Interviewer: The target is a gamma-glutamylcyclotransferase from Planctomycetota, possibly one domain of it, and the binder is a nanobody. What surface does the binder cover?

Designer: A patch of helices and loops where greasy side chains sit among charged ones, several of them acidic. A binder there needs both nonpolar contact and well-placed charge. Structures and outcomes alike are computed here, so the binding effects, however plausible, are predictions and not measurements.

Interviewer: These are the starting sequences, each numbered straight along its chain.
Target: MKPLLAVYGLLRRGERLSGILRESRLLETTTLPGFDLYDLGDYPAAVPGTGGITVEVYELPGDSLLALLDEAEGVHEVPPLYRRERVGEWHLYLYARPLVGSPRIPSGDWLA
Starting binder: EVQLVESGGGLVQAGGSLRLSCVASGITFSGNLLAWYRQPPGNERDWVATIISSKTFYADSVKGRFTVSRDNAKNTLYLQMNSLEPEDTATYYCWDYRNNIWGQGTLVTVSS

A model of the two together, with the target as the first chain:
């Protein structure tokens, strides 16, 4: 089964990392409740919360791309930069480091 | 201080080849997402290629002609450019995702 990934930051269409998803299929753009979005200056951080975040959901060609993204997102570092979680059937990268002074993005939409 | 320095640019005839290098100081490339971008004169910066671990991704315009690679022991990212065309004329930049830093660029001019 092909994995599903919800993205909210640099992997979104037109953003700096979107080229990695060129062979993936965009299924939908929607709001995912239960998360807050923060502005780290260079890229966003989603964490569990009471708000909503705008996500683009992609069907990836396979698990090998997901493993590469884990490396790029620092999932295996100590402490990890992001951790990968499941929300229903979707994979989602959640920021795993302190948010020290980072401003909240009230819209939940990195592109807005 | 963390720096990326590109080199290897220059003037080359159409059909020719160049190899660009990007040497990092103050950081280690291993396990990171690295990319090449280019900015043609008077245009926006365009994605060229990305490498994560040993997996590579290319823009359609360069696929089959350019090869991105890295040598972790030398902390160096490479771009081998073959079959160069005048539309490849641009300033080429390397980018380190983890630290969100760019090099200063190296100019490639392809004459007809």
């Amino acid at each position: 089964m092909k994995p599903l990934l919800a993205v909210y930051g640099l992997l979104r269409r037109g953003e700096r990392l979107s080229g990695i998803l060129r062979e993936s299929r965009l299924l939908e753009t929607t709001t995912l409740p239960g998360f807050d979005l923060y502005d780290l200056g260079d890229y966003p951080a989603a964490v569990p919360g009471t708000g909503g975040i705008t996500v683009e959901v992609y069907e990836l060609p396979g698990d090998s791309l997901l493993a590469l993204l884990d490396e790029a997102e620092g999932v295996h570092e100590v402490p990890p930069l992001y951790r990968r979680e499941r929300v229903g059937e979707w994979h989602l990268y959640l920021y795993a480091r302190p948010l020290v002074g980072s401003p909240r993005i009230p819209s939940g939409d990195w592109l807005a | 201080e963390v720096q990326l320095v590109e080199s290897g640019g220059g003037l080359v005839q159409a059909g020719g080849s160049l190899r660009l290098s990007c040497v990092a100081s103050g950081i280690t490339f291993s396990g990171n997402l690295l990319a090449w971008y280019r900015q043609p004169p008077g245009n926006e910066r365009d994605w060229v290629a990305t490498i994560i671990s040993s997996k590579t991704f290319y823009a359609d315009s360069v696929k089959g002609r350019f090869t991105v690679s890295r040598d972790n022991a030398k902390n160096t990212l490479y771009l081998q450019m073959n079959s160069l065309e005048p539309e490849d004329t641009a300033t080429y930049y390397c980018w380190d995702y983890r630290n969100n830093i760019w090099g200063q660029g190296t100019l490639v001019t392809v004459s007809s």

Designer: In the starting model, the binder's Leu33, Thr50, Ile52 and Phe57 lie over the target's Leu17, Ile20, Leu65, Leu68 and Ala72. In CDR3, Tyr97 reaches Glu73, Arg98 pairs with Glu77, and Asn100 meets Arg16 and Asp42.

Interviewer: The first step is Y97D + R98N + N100Y, all in CDR3. How would it change the interaction with the target?

Designer: Tyr97 packs against Leu10, Leu17 and Glu73 and hydrogen-bonds to Glu73. Arg98 forms a salt bridge with Glu77 and touches Leu81, while Asn100 hydrogen-bonds to Arg16 and Asp42. The predicted effect is a much weaker interaction, so the starting design stays. The model is too uncertain to read new contacts. Asp97 would bring negative charge towards acidic Glu73, a possible handicap, but the three replacements can't be separated.

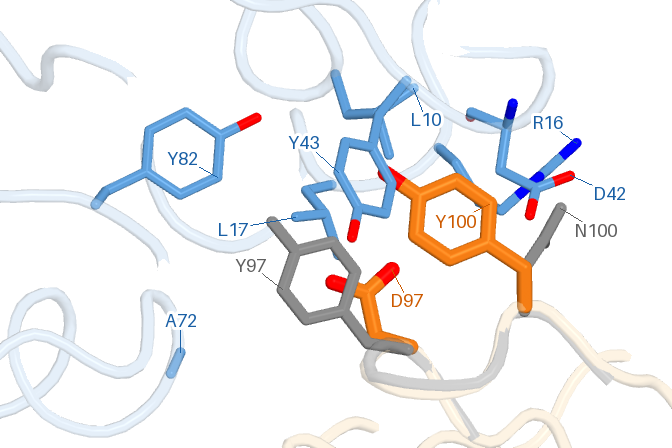
Y97D and N100Y laid onto the earlier design's pose, with old side chains gray, new ones orange and target residues, including Leu10, Leu17 and Asp42, blue. The close-ups each come from a single predicted structure, whose polar contacts are dashed; the description keeps to bonds found in a majority of the models.

Interviewer: Next, S53G + Y97K. Is this variant worth pursuing for binding?

Designer: Ser53, in CDR2, only grazes Leu68 and Glu71; Tyr97 has the contacts just described. No, it is predicted to bind worse, and it is dropped. Gly53 has no steady contact. Lys97 forms a salt bridge with Glu73 and keeps Leu17, but loses Leu10. Thr50 and Phe57 also lose contacts, with Ile20 and Leu65. Perhaps lysine's charge doesn't make up for the lost aromatic ring.

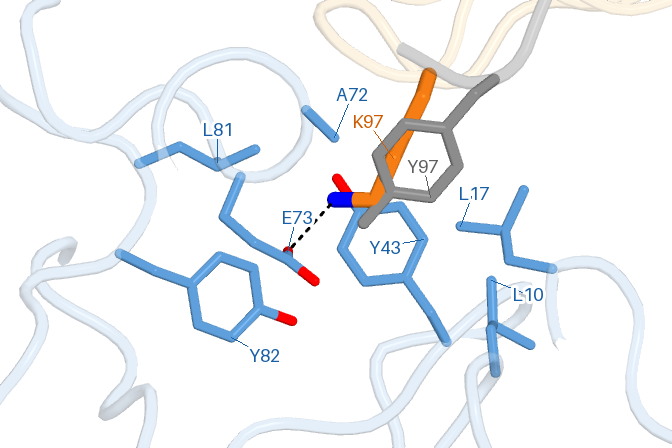
Y97K in close-up, with target residues Leu10, Leu17 and Glu73 among those drawn.

Interviewer: Now K55A alone, in CDR2. Characterise the binding outcome.

Designer: Lys55 lies against the target's Leu68. The prediction is improved binding, so Ala55 joins the best design so far. Alanine still touches Leu68. A small, uncharged side chain probably suits that greasy neighbour better than a charged one.

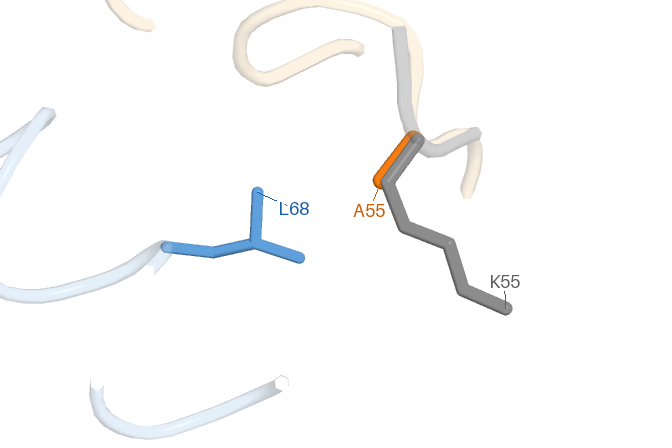
K55A in close-up beside the target's Leu68.

Interviewer: On top of that comes S53L + N100F. What would you expect if it were tested against the target?

Designer: Ser53 barely reaches Glu71, and Asn100 has its hydrogen bonds to Arg16 and Asp42. Expect stronger binding, probably, going by the model; both replacements are carried forward. Leu53 now packs against Leu68 and Glu71. Phe100 gives up the hydrogen bonds but spreads over Leu10, Arg16, Asp42 and Tyr43. The added nonpolar contact is a likely reason, though the step doesn't show which replacement matters more.

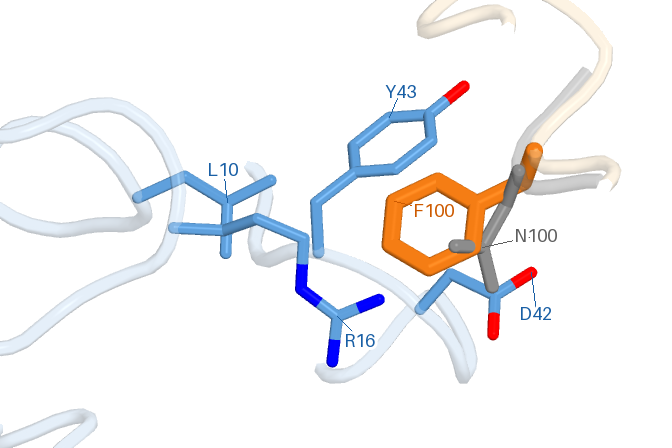
N100F in close-up, with the target's Leu10, Arg16, Asp42 and Tyr43.

Interviewer: How would L33V, in CDR1, change the interaction?

Designer: Leu33 packs against Leu17 and Ala72. The replacement is predicted to weaken the interaction, so Leu33 stays. Val33 keeps Ala72 but loses Leu17, and Tyr37, Ile52 and Tyr97 each lose a packing contact as well. The shorter side chain probably fills the space less well.

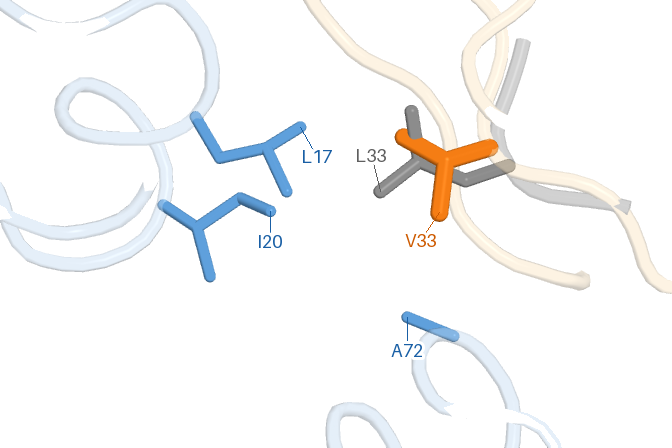
L33V in close-up, with the target's Leu17, Ile20 and Ala72.

Interviewer: Is A55G + F57V + Y97F worth pursuing for binding?

Designer: Ala55 touches Leu68, Phe57 covers Ile20 and Leu65, and Tyr97 combines packing with its hydrogen bond to Glu73. No, the prediction is far worse binding, and the best design so far is unchanged. No new contacts can be read reliably. Phe97 lacks the hydroxyl needed for that hydrogen bond, which may contribute, but the blame can't be divided among the three.

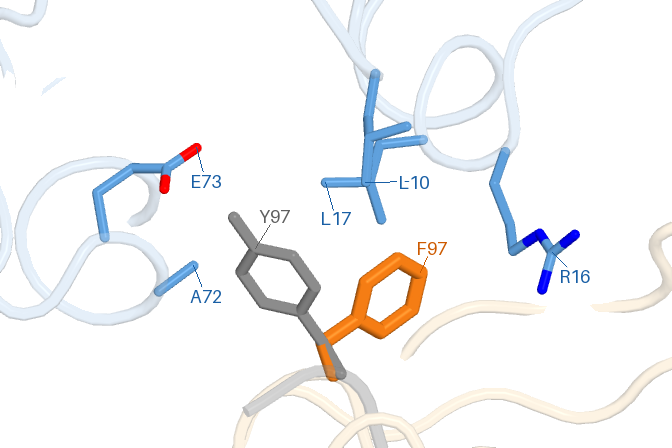
Y97F laid onto the earlier design's pose, with target residues including Leu10, Leu17 and Glu73.

Interviewer: Then L53G + A55K, which puts lysine back at 55. Characterise the outcome.

Designer: Leu53 packs against Leu68 and Glu71, and Ala55 against Leu68. Binding is predicted to be severely impaired, so neither is kept. Gly53 has no steady contact, Lys55 still touches Leu68, and Ile52 loses Ala72. Glycine has no side chain to replace leucine's nonpolar contact, a likely part of the loss.

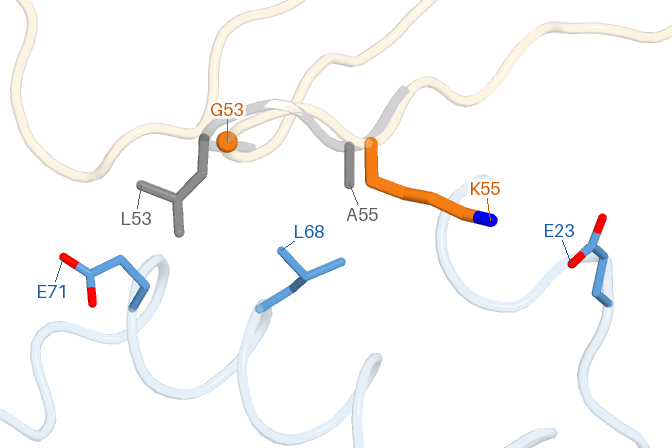
L53G and A55K in close-up, with the target's Glu23, Leu68 and Glu71.

Interviewer: What would you expect from F29I + L53S + Y97K?

Designer: Phe29, in CDR1, has no steady contact; Leu53 and Tyr97 have theirs as before. Expect much weaker binding, likely, on these predictions, and no change to the best design so far. Ile29 makes no steady contact either, and Ser53 only brushes Leu68. Lys97 keeps Leu17, pairs with Glu73 and hydrogen-bonds to the backbone of Ala72, yet misses Leu10. Lost nonpolar contact at 53 and 97 is a plausible cause.

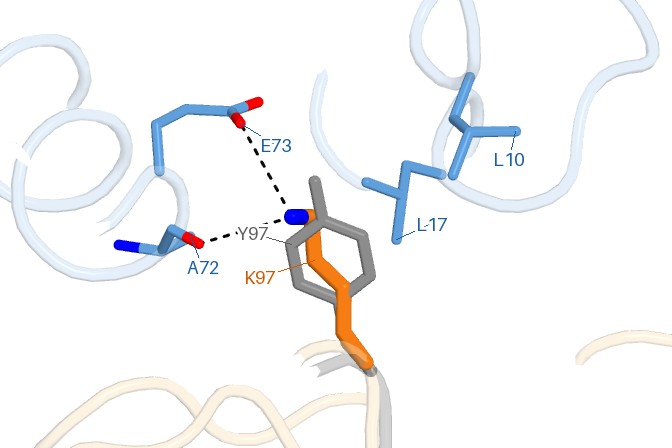
Y97K in close-up, with the target's Leu10, Leu17, Ala72 and Glu73.

Interviewer: How would G31R, in CDR1, change things?

Designer: Gly31 just grazes Glu71. By prediction, it likely wouldn't change the interaction, so Gly31 remains for now. Arg31 does gain packing and a salt bridge with Glu71. The cost of stripping water from both charges may offset the gain.

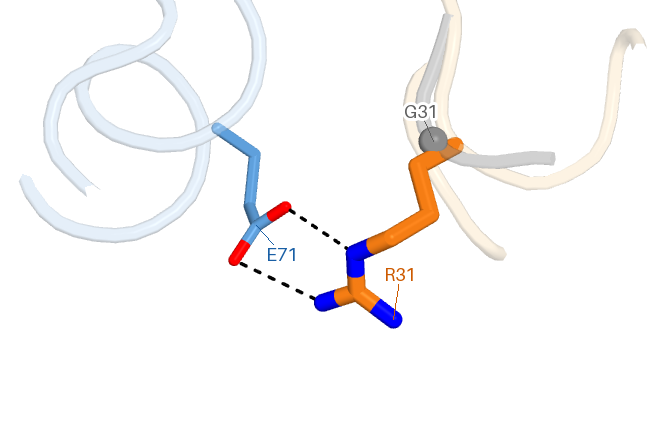
G31R in close-up beside the target's Glu71.

Interviewer: Is I52L + L53S + Y97K worth pursuing?

Designer: Ile52 packs against Ile20, Leu68 and Ala72, Leu53 against Leu68 and Glu71, and Tyr97 sits over its usual group. No, it is predicted to bind far worse and is set aside. Leu52 retains only Leu68, and Ser53 makes faint contacts. Lys97 keeps Leu17 and hydrogen-bonds to Ala72's backbone, this time without the Glu73 salt bridge. Leu33, Thr50 and Arg98 lose contacts too. The shrunken nonpolar contact fits the result, but no single replacement can be blamed.

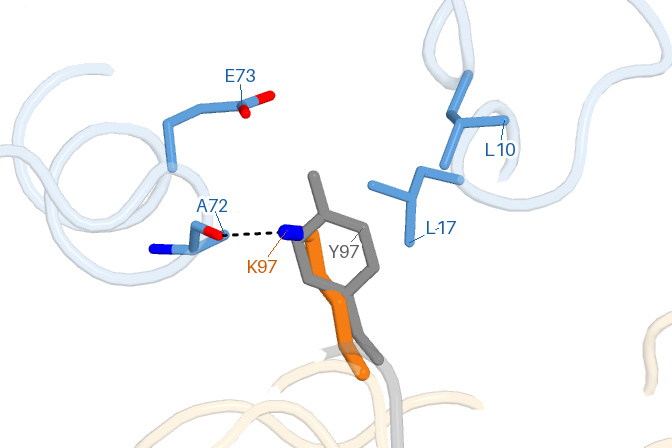
Y97K in close-up, with the target's Leu10, Leu17, Ala72 and Glu73.

Interviewer: G31R returns, paired with A55G. Characterise that one.

Designer: Gly31 grazes Glu71, and Ala55 packs against Leu68. Binding is predicted to be badly impaired, and the pair is rejected. Arg31 now only brushes Glu85, Gly55 has no steady contact, and Phe100 loses Tyr43. Since G31R alone looked neutral, suspicion falls on the lost methyl group at 55, though the two may interact.

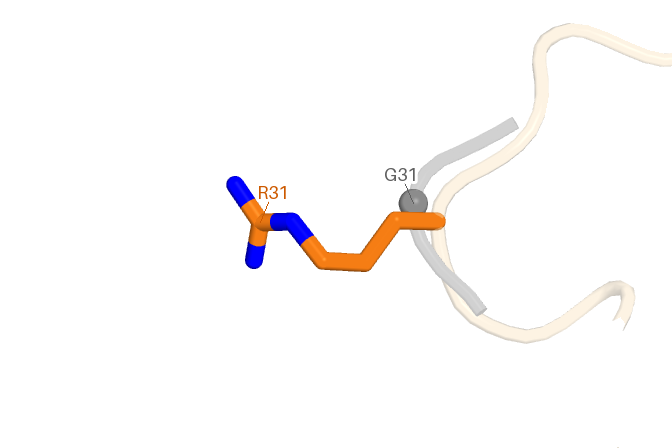
G31R with the old binder laid onto the new pose, where no target residue lies close enough to be drawn.

Interviewer: And if N99Y, in CDR3, were applied and tested?

Designer: Asn99 has no steady contact with the target. Expect roughly unchanged binding, according to the model; Asn99 stays for the moment. Tyr99 doesn't make steady contact either, which fits a neutral result.

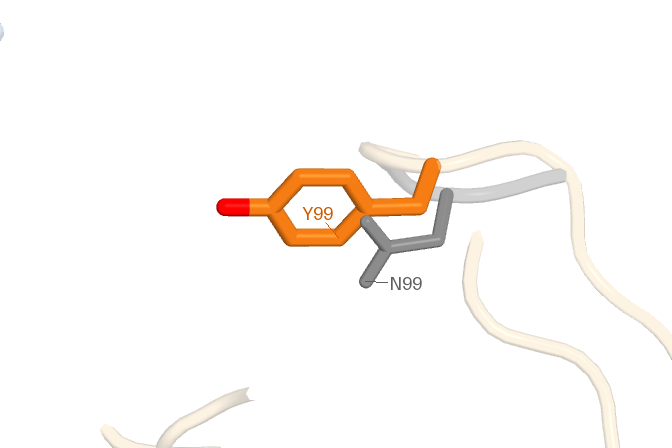
N99Y in close-up, with no target residue near enough to be drawn.

Interviewer: How would G31R + Y58K + N99Y change the interaction?

Designer: Gly31 and Tyr58, the latter in CDR2, barely touch Glu71 and Arg22 respectively, and Asn99 touches nothing steadily. Together they are predicted to strengthen it, and all three enter the best design so far. Arg31 pairs with Glu71, Lys58 still only grazes Arg22, and Tyr99 remains without steady contact. Tyr97 gains Ala72 while Ile52 loses it. These contacts don't clearly explain the gain. G31R and N99Y each looked neutral alone, so Y58K or the combination may matter, but Y58K is never isolated.

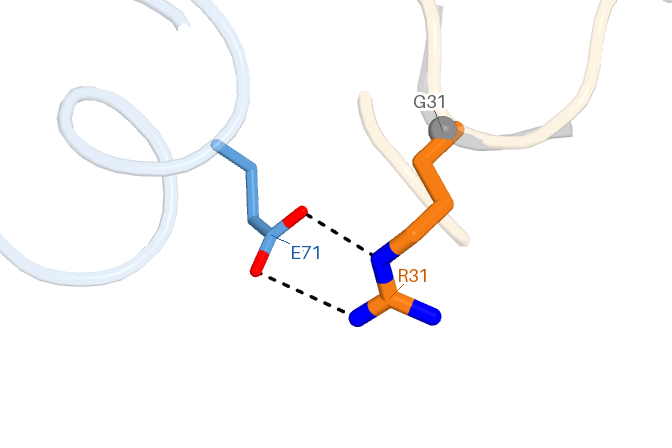
G31R in close-up beside the target's Glu71.

Interviewer: Is I52S + Y97S + R98H worth pursuing for binding?

Designer: Ile52 packs against Leu68. Tyr97 covers Leu10, Leu17, Ala72 and Glu73, with its hydrogen bond to Glu73; Arg98 pairs with Glu77 and touches Leu81. No, far worse binding is predicted, and the best design so far holds. The binder settles in a different pose: Ser52 hydrogen-bonds to Glu85, Ser97 bonds backbone to backbone with Gly88, and His98 grazes Gly88 and Glu89. Losing two large side chains from the original site may be why, but the three changes are entangled.

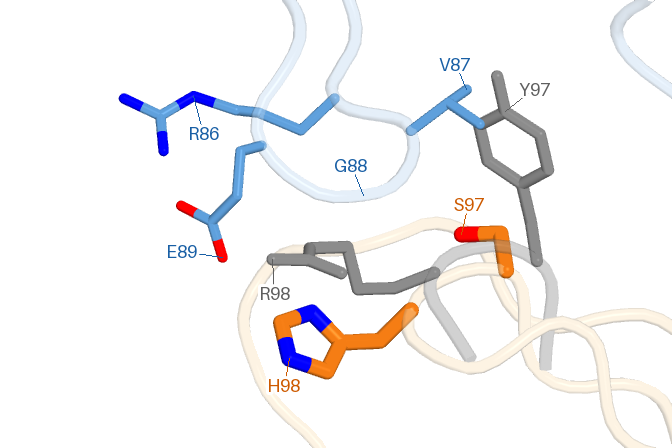
Y97S and R98H with the old binder laid onto the new pose, near the target's Arg86, Val87, Gly88 and Glu89.

Interviewer: Characterise F57Y + Y97N + F100Y.

Designer: Phe57 packs against Ile20 and Leu65, Tyr97 has the contacts just listed, and Phe100 covers Leu10, Asp42 and Tyr43. Binding is predicted to be strongly impaired, so none is adopted. Tyr57 keeps only Ile20, while Tyr100 keeps all three of Phe100's partners. Asn97 holds Leu17 and hydrogen-bonds to Ala72's backbone, but loses Leu10 and Glu73. The smaller, non-aromatic residue at 97 is a reasonable suspect, not a proven one.

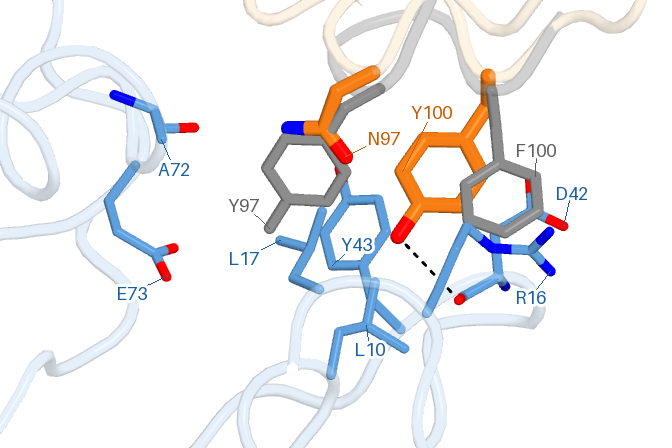
Y97N and F100Y in close-up, with target residues including Leu10, Leu17, Asp42 and Glu73.

Interviewer: What would you expect from A55V + F100I?

Designer: Ala55 touches Leu68, and Phe100 covers Leu10, Asp42 and Tyr43. Expect far weaker binding, likely, as modelled; both original residues stay. Val55 still packs against Leu68, but Ile100 loses Leu10. Isoleucine lacks phenylalanine's broad aromatic ring, which may matter, although valine's extra bulk at 55 could also contribute.

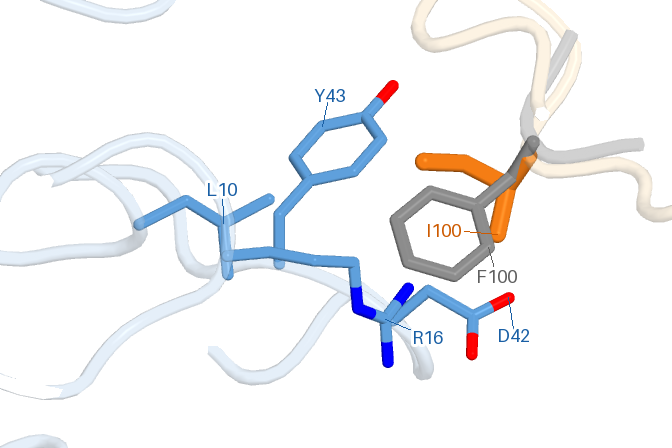
F100I in close-up, with the target's Leu10, Arg16, Asp42 and Tyr43.

Interviewer: So which design comes out best overall?

Designer: The one carrying G31R + S53L + K55A + Y58K + N99Y + N100F, predicted to bind far better than the starting design.
Best binder: EVQLVESGGGLVQAGGSLRLSCVASGITFSRNLLAWYRQPPGNERDWVATIILSATFKADSVKGRFTVSRDNAKNTLYLQMNSLEPEDTATYYCWDYRYFIWGQGTLVTVSS

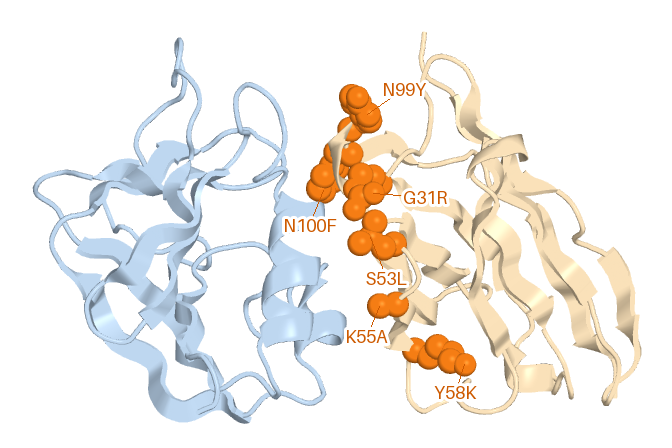
The whole complex, with the target pale blue, the binder pale orange and the side chains that differ from the start shown as orange spheres.

Interviewer: What does this target want from a binder?

Designer: The predictions favor Tyr97 above all: an aromatic ring over Leu10 and Leu17, plus a hydroxyl for Glu73. Every step that replaces it fares worse, whether with aspartate, lysine, phenylalanine, serine or asparagine, though always alongside other changes. Leu33 should stay, since even valine alone costs predicted binding.

Position 55 favors alanine beside Leu68. Replacing lysine with it helps on its own, while glycine and valine appear only in losing combinations. Leucine at 53 and phenylalanine at 100 arrive together in a winning step, and later steps that replace either fare worse, again in company. Nonpolar residues at 52 and 57 look worth keeping over Ile20, Leu65 and Leu68, with less certainty.

As for charge, keep Arg98 opposite Glu77; both steps that remove it do badly, though neither isolates it. Arg31 can pair with Glu71 but adds little by itself. Avoid trading broad nonpolar contact for a lone polar or charged one: at 97, even a lysine that pairs with Glu73 isn't predicted to be enough.